# Editing a nanobody against an Lrp/AsnC ligand binding domain

An arginine on a β-strand, with a helix nearby and an acidic loop just beyond, marks this site on the Lrp/AsnC ligand binding domain-containing protein of Candidatus Nitrosotenuis chungbukensis. The binder was a 126-residue nanobody. All structures and binding effects here were computed, not measured, and may be mistaken.

Target: MSESGPTMFVLISCTDGETGKTIEHLQKISSVKEIRSTDGLYDIIIKVESKTDEEFKHMFNHKIRSLDSIKYTMTLEAIDSTTY

Starting nanobody: DVQLVESGGGLVQAGGSLRLSCAASGFTFSNYNMYWGRQAPGKGREWVSGISAYTGTTAYASSVKGRFTISRDNAKNTLYLQMNNLKPEDTALYYCVKSDIVNRLTIDPDDPDAYWGQGTQVTVSS

Folding the sequences together gives this model.
């Protein structure tokens, strides 16, 4: 059994010209393990590993939703608890 | 779809300079960190340098820092490596590398998600 808590993927659409600033902020959040660029509707995808659902929700609401540089997000919970 | 075509390699004497180019296509170049890697004869691939998509921040392997300069021209979809004060140990096949990871400037040469071009040969004679 994996010892990590929930793994979430958050798709993020950034305000035009603000993707770099958004990445710099997200890099500082310890539960954010990967940041990837995408082409299309969203600009980046982040992989978040938290100890609990409550920890994820607290981080998300206070450190992601608070960013003026973010227009839209979509959160996807990983179903498979392996490293992907 | 992704294509990375390196050029500018050649034979040069120690102490000399070369400028490598990488023409990129098949993705939105300006959104991705880009890297140079190399493989010396009989050795594994190694990371040489990286440049950020968004901040312009650069990083270098300790063996090349101060001698090599990575740069990019997003309008031309082109990555560059200026190599000065070349040494025989710099002899290698040099690769342009793409990864969609944007939160680091290094790349693990064994990462299966990294895309490596065909390479351009640099040979430094002593």
């Amino acid at each position: 059994m994996s010892e990590s808590g929930p793994t979430m993927f958050v798709l993020i659409s950034c305000t035009d010209g603000e993707t770099g600033k958004t990445i710099e902020h997200l890099q500082k959040i310890s539960s954010v393990k990967e940041i990837r660029s995408t082409d299309g509707l969203y600009d980046i995808i982040i992989k978040v590993e938290s100890k609990t659902d409550e920890e994820f929700k607290h981080m998300f609401n206070h450190k992601i939703r608070s960013l003026d540089s973010i227009k839209y997000t979509m959160t996807l919970e990983a179903i498979d608890s392996t490293t992907y | 779809d992704v294509q990375l075509v390196e050029s500018g390699g050649g034979l040069v004497q120690a102490g000399g300079s070369l400028r490598l180019s990488c023409a990129a296509s098949g993705f939105t170049f300006s959104n991705y960190n880009m890297y140079w890697g190399r493989q010396a004869p009989g050795k594994g691939r190694e990371w040489v340098s990286g440049i950020s998509a968004y901040t312009g921040t650069t990083a270098y392997a300790s063996s090349v820092k101060g001698r090599f300069t990575i740069s990019r021209d997003n309008a031309k979809n082109t990555l560059y490596l200026q190599m000065n004060n070349l040494k025989p140990e710099d002899t290698a096949l040099y690769y342009c590398v793409k990864s969609d990871i944007v939160n680091r400037l290094t790349i693990d040469p064994d990462d299966p998600d990294a895309y490596w071009g065909q390479g351009t040969q640099v040979t430094v004679s002593s």

Numbering runs sequentially along each chain, without an antibody scheme. That arginine is target R36, and the nanobody's CDR3 lay along its strand. Each variant was compared with the current lead, initially the starting nanobody.

## I101A

The I101A variant's predicted affinity sank below the starting design's. In CDR3, I101 had packed against target R36, and with alanine no reliable pose emerged. A methyl group probably covered too little of the arginine's long side chain.

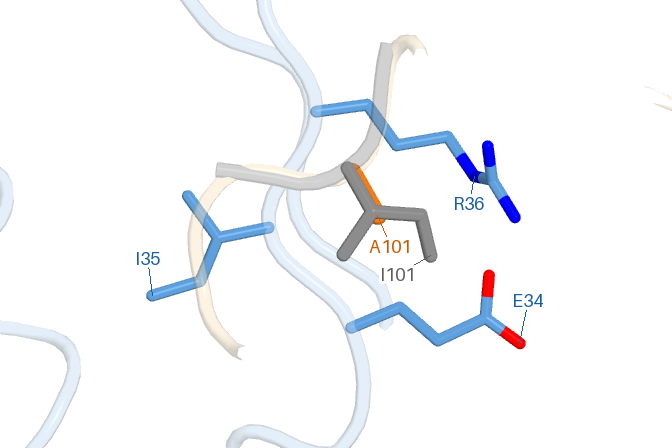
I101A near target E34, I35 and R36, with the old side chain gray, the new one orange and target residues blue. Dashes in these pictures mark polar contacts in a single prediction; the text counts only contacts that most of the models share.

## T28N/Y54K

With T28N/Y54K swapped in, the nanobody ended up a weaker predicted binder. T28 in CDR1 had only grazed target D39, whereas Y54 in CDR2 had rested on helix residues T19, G20 and I23. Losing that ring was a plausible cause, but the pose was uncertain and neither edit was tested alone.

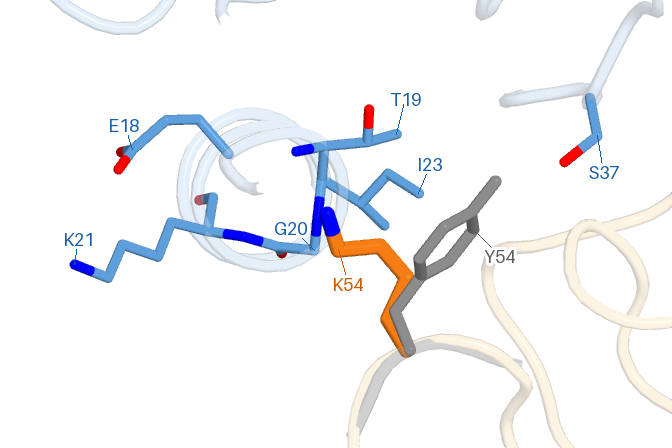
Y54K, laid onto the earlier design's pose, near target T19, G20 and I23.

## V102L

V102L was predicted to be favorable for binding and became the current lead. This CDR3 position kept its backbone hydrogen bond with target I35 and its packing on I23, I35 and R36, while leucine also reached S37. The longer side chain probably filled the space between helix and strand better. Binder N103 traded a hydrogen bond to target Q27 for one to K33's backbone.

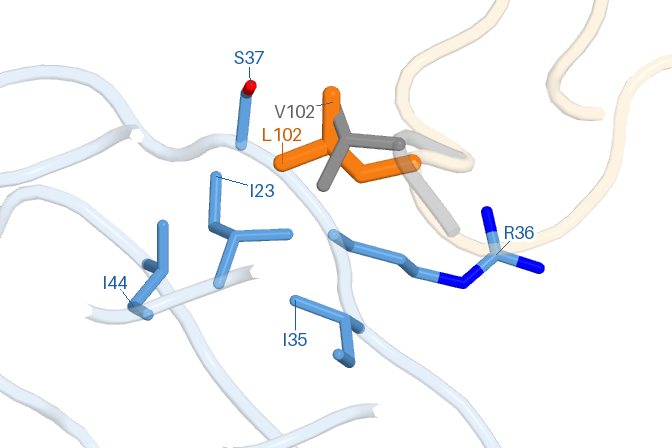
V102L among target I23, I35, R36, S37 and I44.

## Y54P

Introduced into this binder, Y54P was a major setback for predicted binding. Tyrosine's contacts with target T19, G20 and I23 gave way to no dependable pose. Proline lacks the broad aromatic face and may also have distorted CDR2.

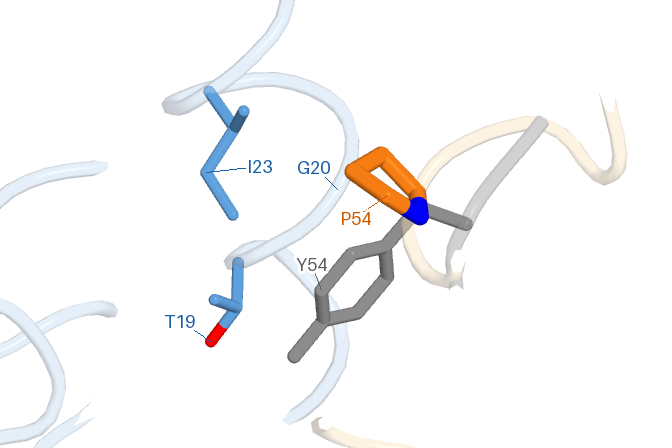
Y54P beside target T19, G20 and I23.

## D100S

With D100S, predicted affinity increased, and the edit was carried forward. Aspartate had formed a salt bridge with target R36 at the start, but in the current lead it merely packed there. Serine hydrogen-bonded to R36 and kept the backbone bond with S37, while binder I101 gained packing on target E34. A small hydroxyl apparently suited this spot better than a charge.

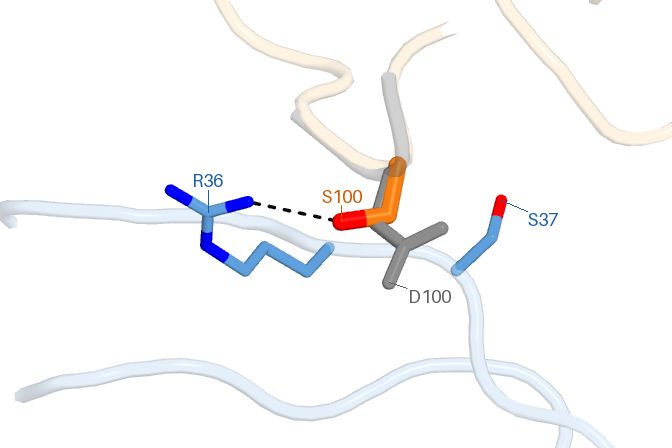
D100S beside target R36 and S37.

## N31K/T55A

The N31K/T55A variant's computed affinity rose, making it the current lead. In CDR1, K31 retained asparagine's backbone hydrogen bond to target S37 and added a bond to T38's backbone. In CDR2, A55 gave up threonine's packing on target E24. The new bond may have helped, but neither edit could be credited separately.

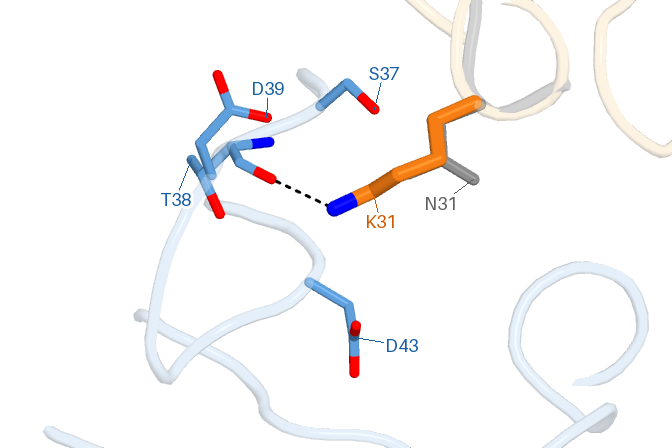
N31K near target S37, T38, D39 and D43.

## Y32H

Swapping in Y32H left a weaker binder in the prediction. In CDR1, Y32 had packed on target S37 and hydrogen-bonded to D39. Histidine made only a hydrogen bond to S37, probably being too short to span both.

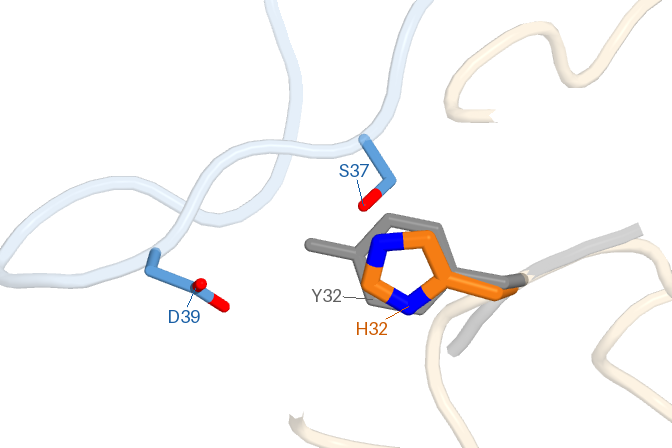
Y32H beside target S37 and D39.

## N103Y/D111T

N103Y/D111T was predicted to be strongly unfavorable for binding. In CDR3, N103 had hydrogen-bonded to the backbone of target K33 and I35. Tyrosine lost both bonds, though its backbone bonded to Q27, and binder I101 lost its packing. T111 dropped aspartate's faint touch on target R36. Disruption along the strand was the likelier cause, although the edits were not separated.

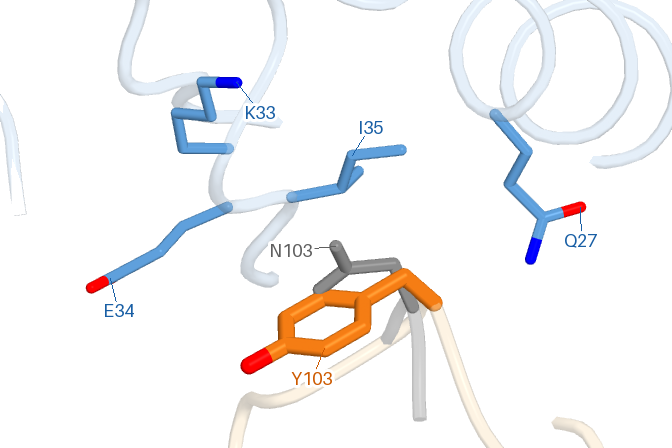
N103Y near target Q27, K33, E34 and I35.

## L102Y

L102Y proved a severe setback for modelled binding. Leucine had nestled against target I23, I35, R36 and S37, but tyrosine yielded no trustworthy pose. Its rigid ring was probably too bulky for that space.

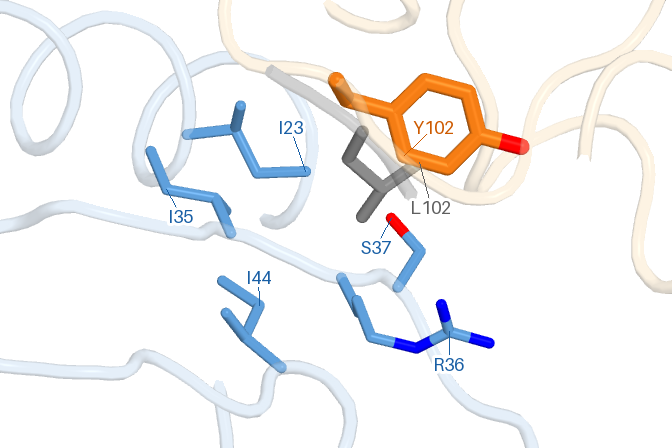
L102Y among target I23, I35, R36, S37 and I44.

## S100D/L102I

With S100D/L102I, expected affinity decreased sharply. Aspartate lost serine's hydrogen bond to target R36 without forming a salt bridge, and isoleucine lost leucine's contact with S37. Either could have contributed, and new CDR1 bonds to target D39 and D43 did not compensate.

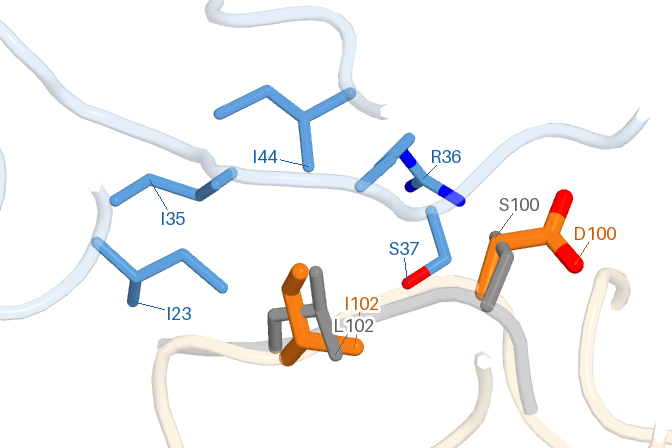
S100D/L102I near target I23, I35, R36 and S37.

## S100G

The S100G variant's predicted affinity fell far below the current lead's. Glycine preserved the backbone bond with target S37 but lost serine's hydrogen bond and packing with R36. Backbone pairing alone seemed insufficient, and glycine may also have loosened CDR3.

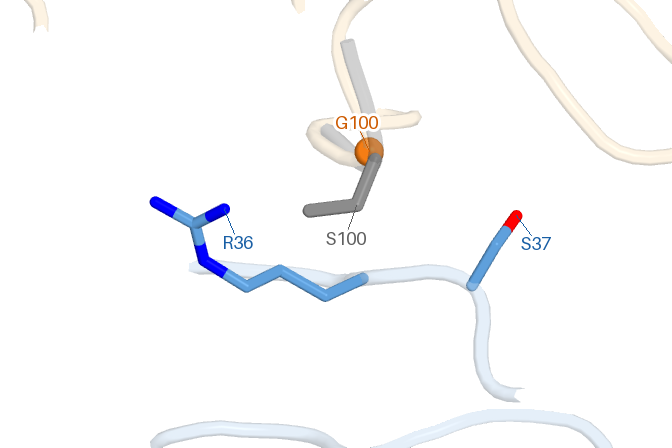
S100G beside target R36 and S37.

## Y54I

Y54I made the nanobody a much weaker predicted binder. Isoleucine still touched target G20 and I23 but lost T19, and a new salt bridge from binder K31 to target D39 did not rescue it. Glycine leaves a flat patch on a helix, which a ring probably covered better than a branched chain.

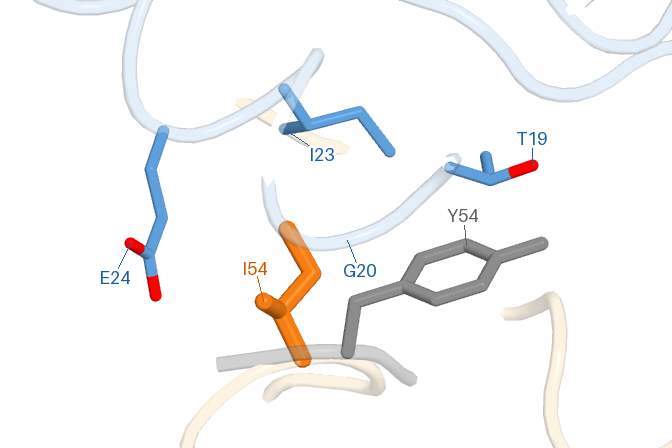
Y54I near target T19, G20, I23 and E24.

## N103W

N103W was computed to be unfavorable for binding. Tryptophan packed on target E34, I35 and R36 but lost asparagine's hydrogen bonds to the K33 and I35 backbone. As with tyrosine here, binder I101 lost its packing, suggesting that a large ring disturbed CDR3's fit along the strand.

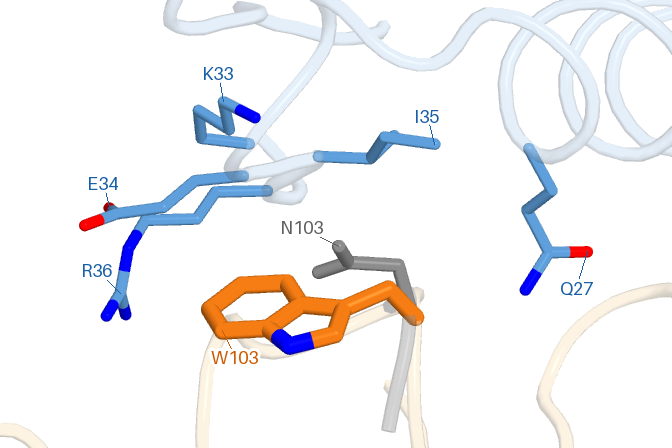
N103W near target Q27, K33, E34, I35 and R36.

## L102V

Introduced into the current lead, L102V was a large setback for predicted binding. Returning to valine kept the backbone bond with target I35 and the packing on I23, I35 and R36, but surrendered S37. This supported the idea that leucine's reach mattered.

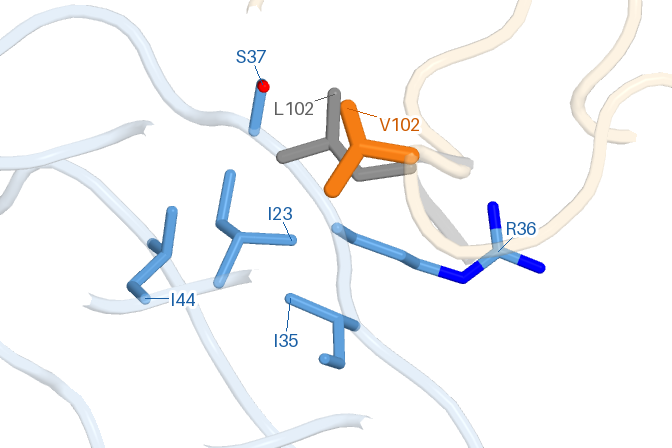
L102V among target I23, I35, R36, S37 and I44.

## L102I

With L102I alone, modelled affinity decreased. Isoleucine matches leucine in size but branches nearer the backbone, like valine, and it too missed target S37. The drop was smaller than with S100D/L102I, implying that aspartate had added its own cost.

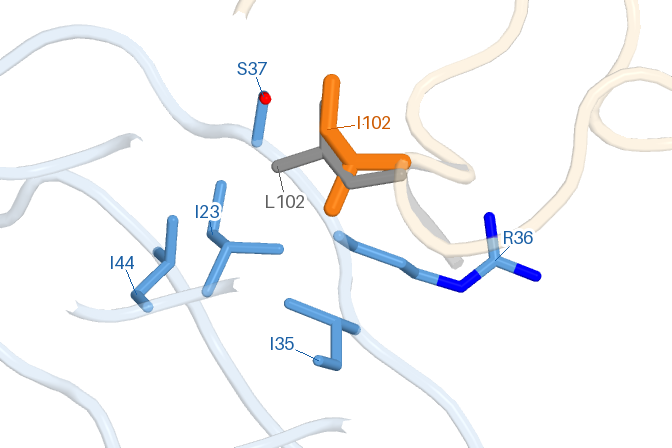
L102I among target I23, I35, R36, S37 and I44.

## Y32P/S100G

The Y32P/S100G variant's expected affinity sank far below the current lead's. Proline lost tyrosine's bond to target D39 and hardly met S37, while glycine again abandoned R36. Binder K31 also lost its bond to S37. S100G alone had been very costly, so proline's share was unclear.

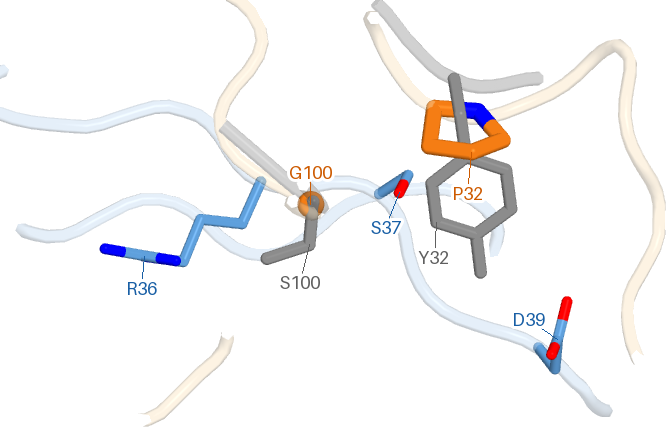
Y32P/S100G near target R36, S37 and D39.

## I101Q/L102I

Swapping in I101Q/L102I gave a far weaker predicted binder. Glutamine kept position 101's packing on target R36 but lost E34, and I102 again missed S37. Binder N103 also lost its bond to target K33. Because L102I alone had cost less, the polar glutamine probably deepened the loss.

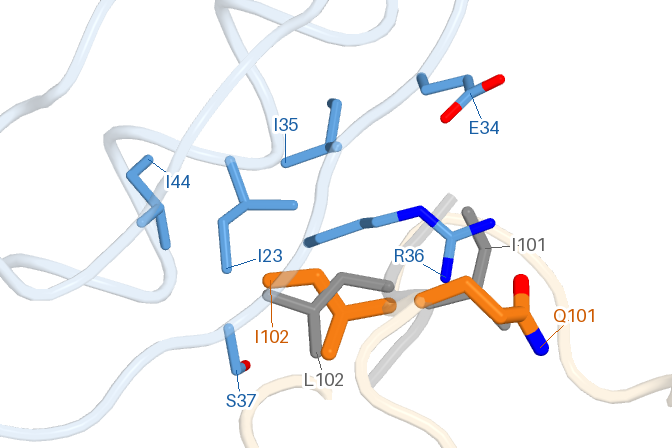
I101Q/L102I near target I23, E34, I35, R36 and S37.

## The final design

The best design carried N31K/T55A/D100S/V102L. Its predicted binding was far better than the starting nanobody's, with moderate confidence in the modelled interface.

Final nanobody: DVQLVESGGGLVQAGGSLRLSCAASGFTFSKYNMYWGRQAPGKGREWVSGISAYAGTTAYASSVKGRFTISRDNAKNTLYLQMNNLKPEDTALYYCVKSSILNRLTIDPDDPDAYWGQGTQVTVSS

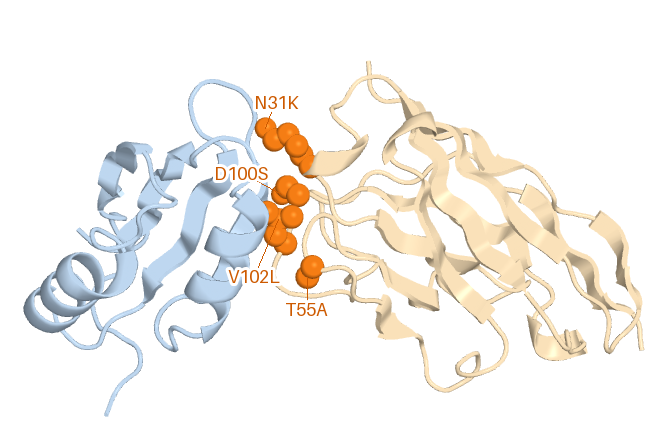
The final complex, with the target pale blue, the binder pale orange and side chains that differ from the start as orange spheres.

## What this target wants from a binder

The predictions favored a CDR3 paired with the target strand through backbone bonds at I35 and S37. Along it, they preferred serine at binder position 100 to bond with target R36, isoleucine at 101 to cover E34 and R36, leucine at 102 to span I23 to S37, and asparagine at 103 to bond with the strand's backbone. Binder D113 retained a salt bridge with R36.

On the flanks, they favored Y54 against the target helix and Y32 reaching target D39. K31 and A55 were supported only as a pair.

They disfavored aspartate or glycine at 100, small or polar replacements at 101, β-branched or aromatic residues at 102, large rings at 103, and replacing either tyrosine. Extra salt bridges from binder K31 appeared in many variants predicted to bind worse, and did not make up for a poorer fit at the strand or helix.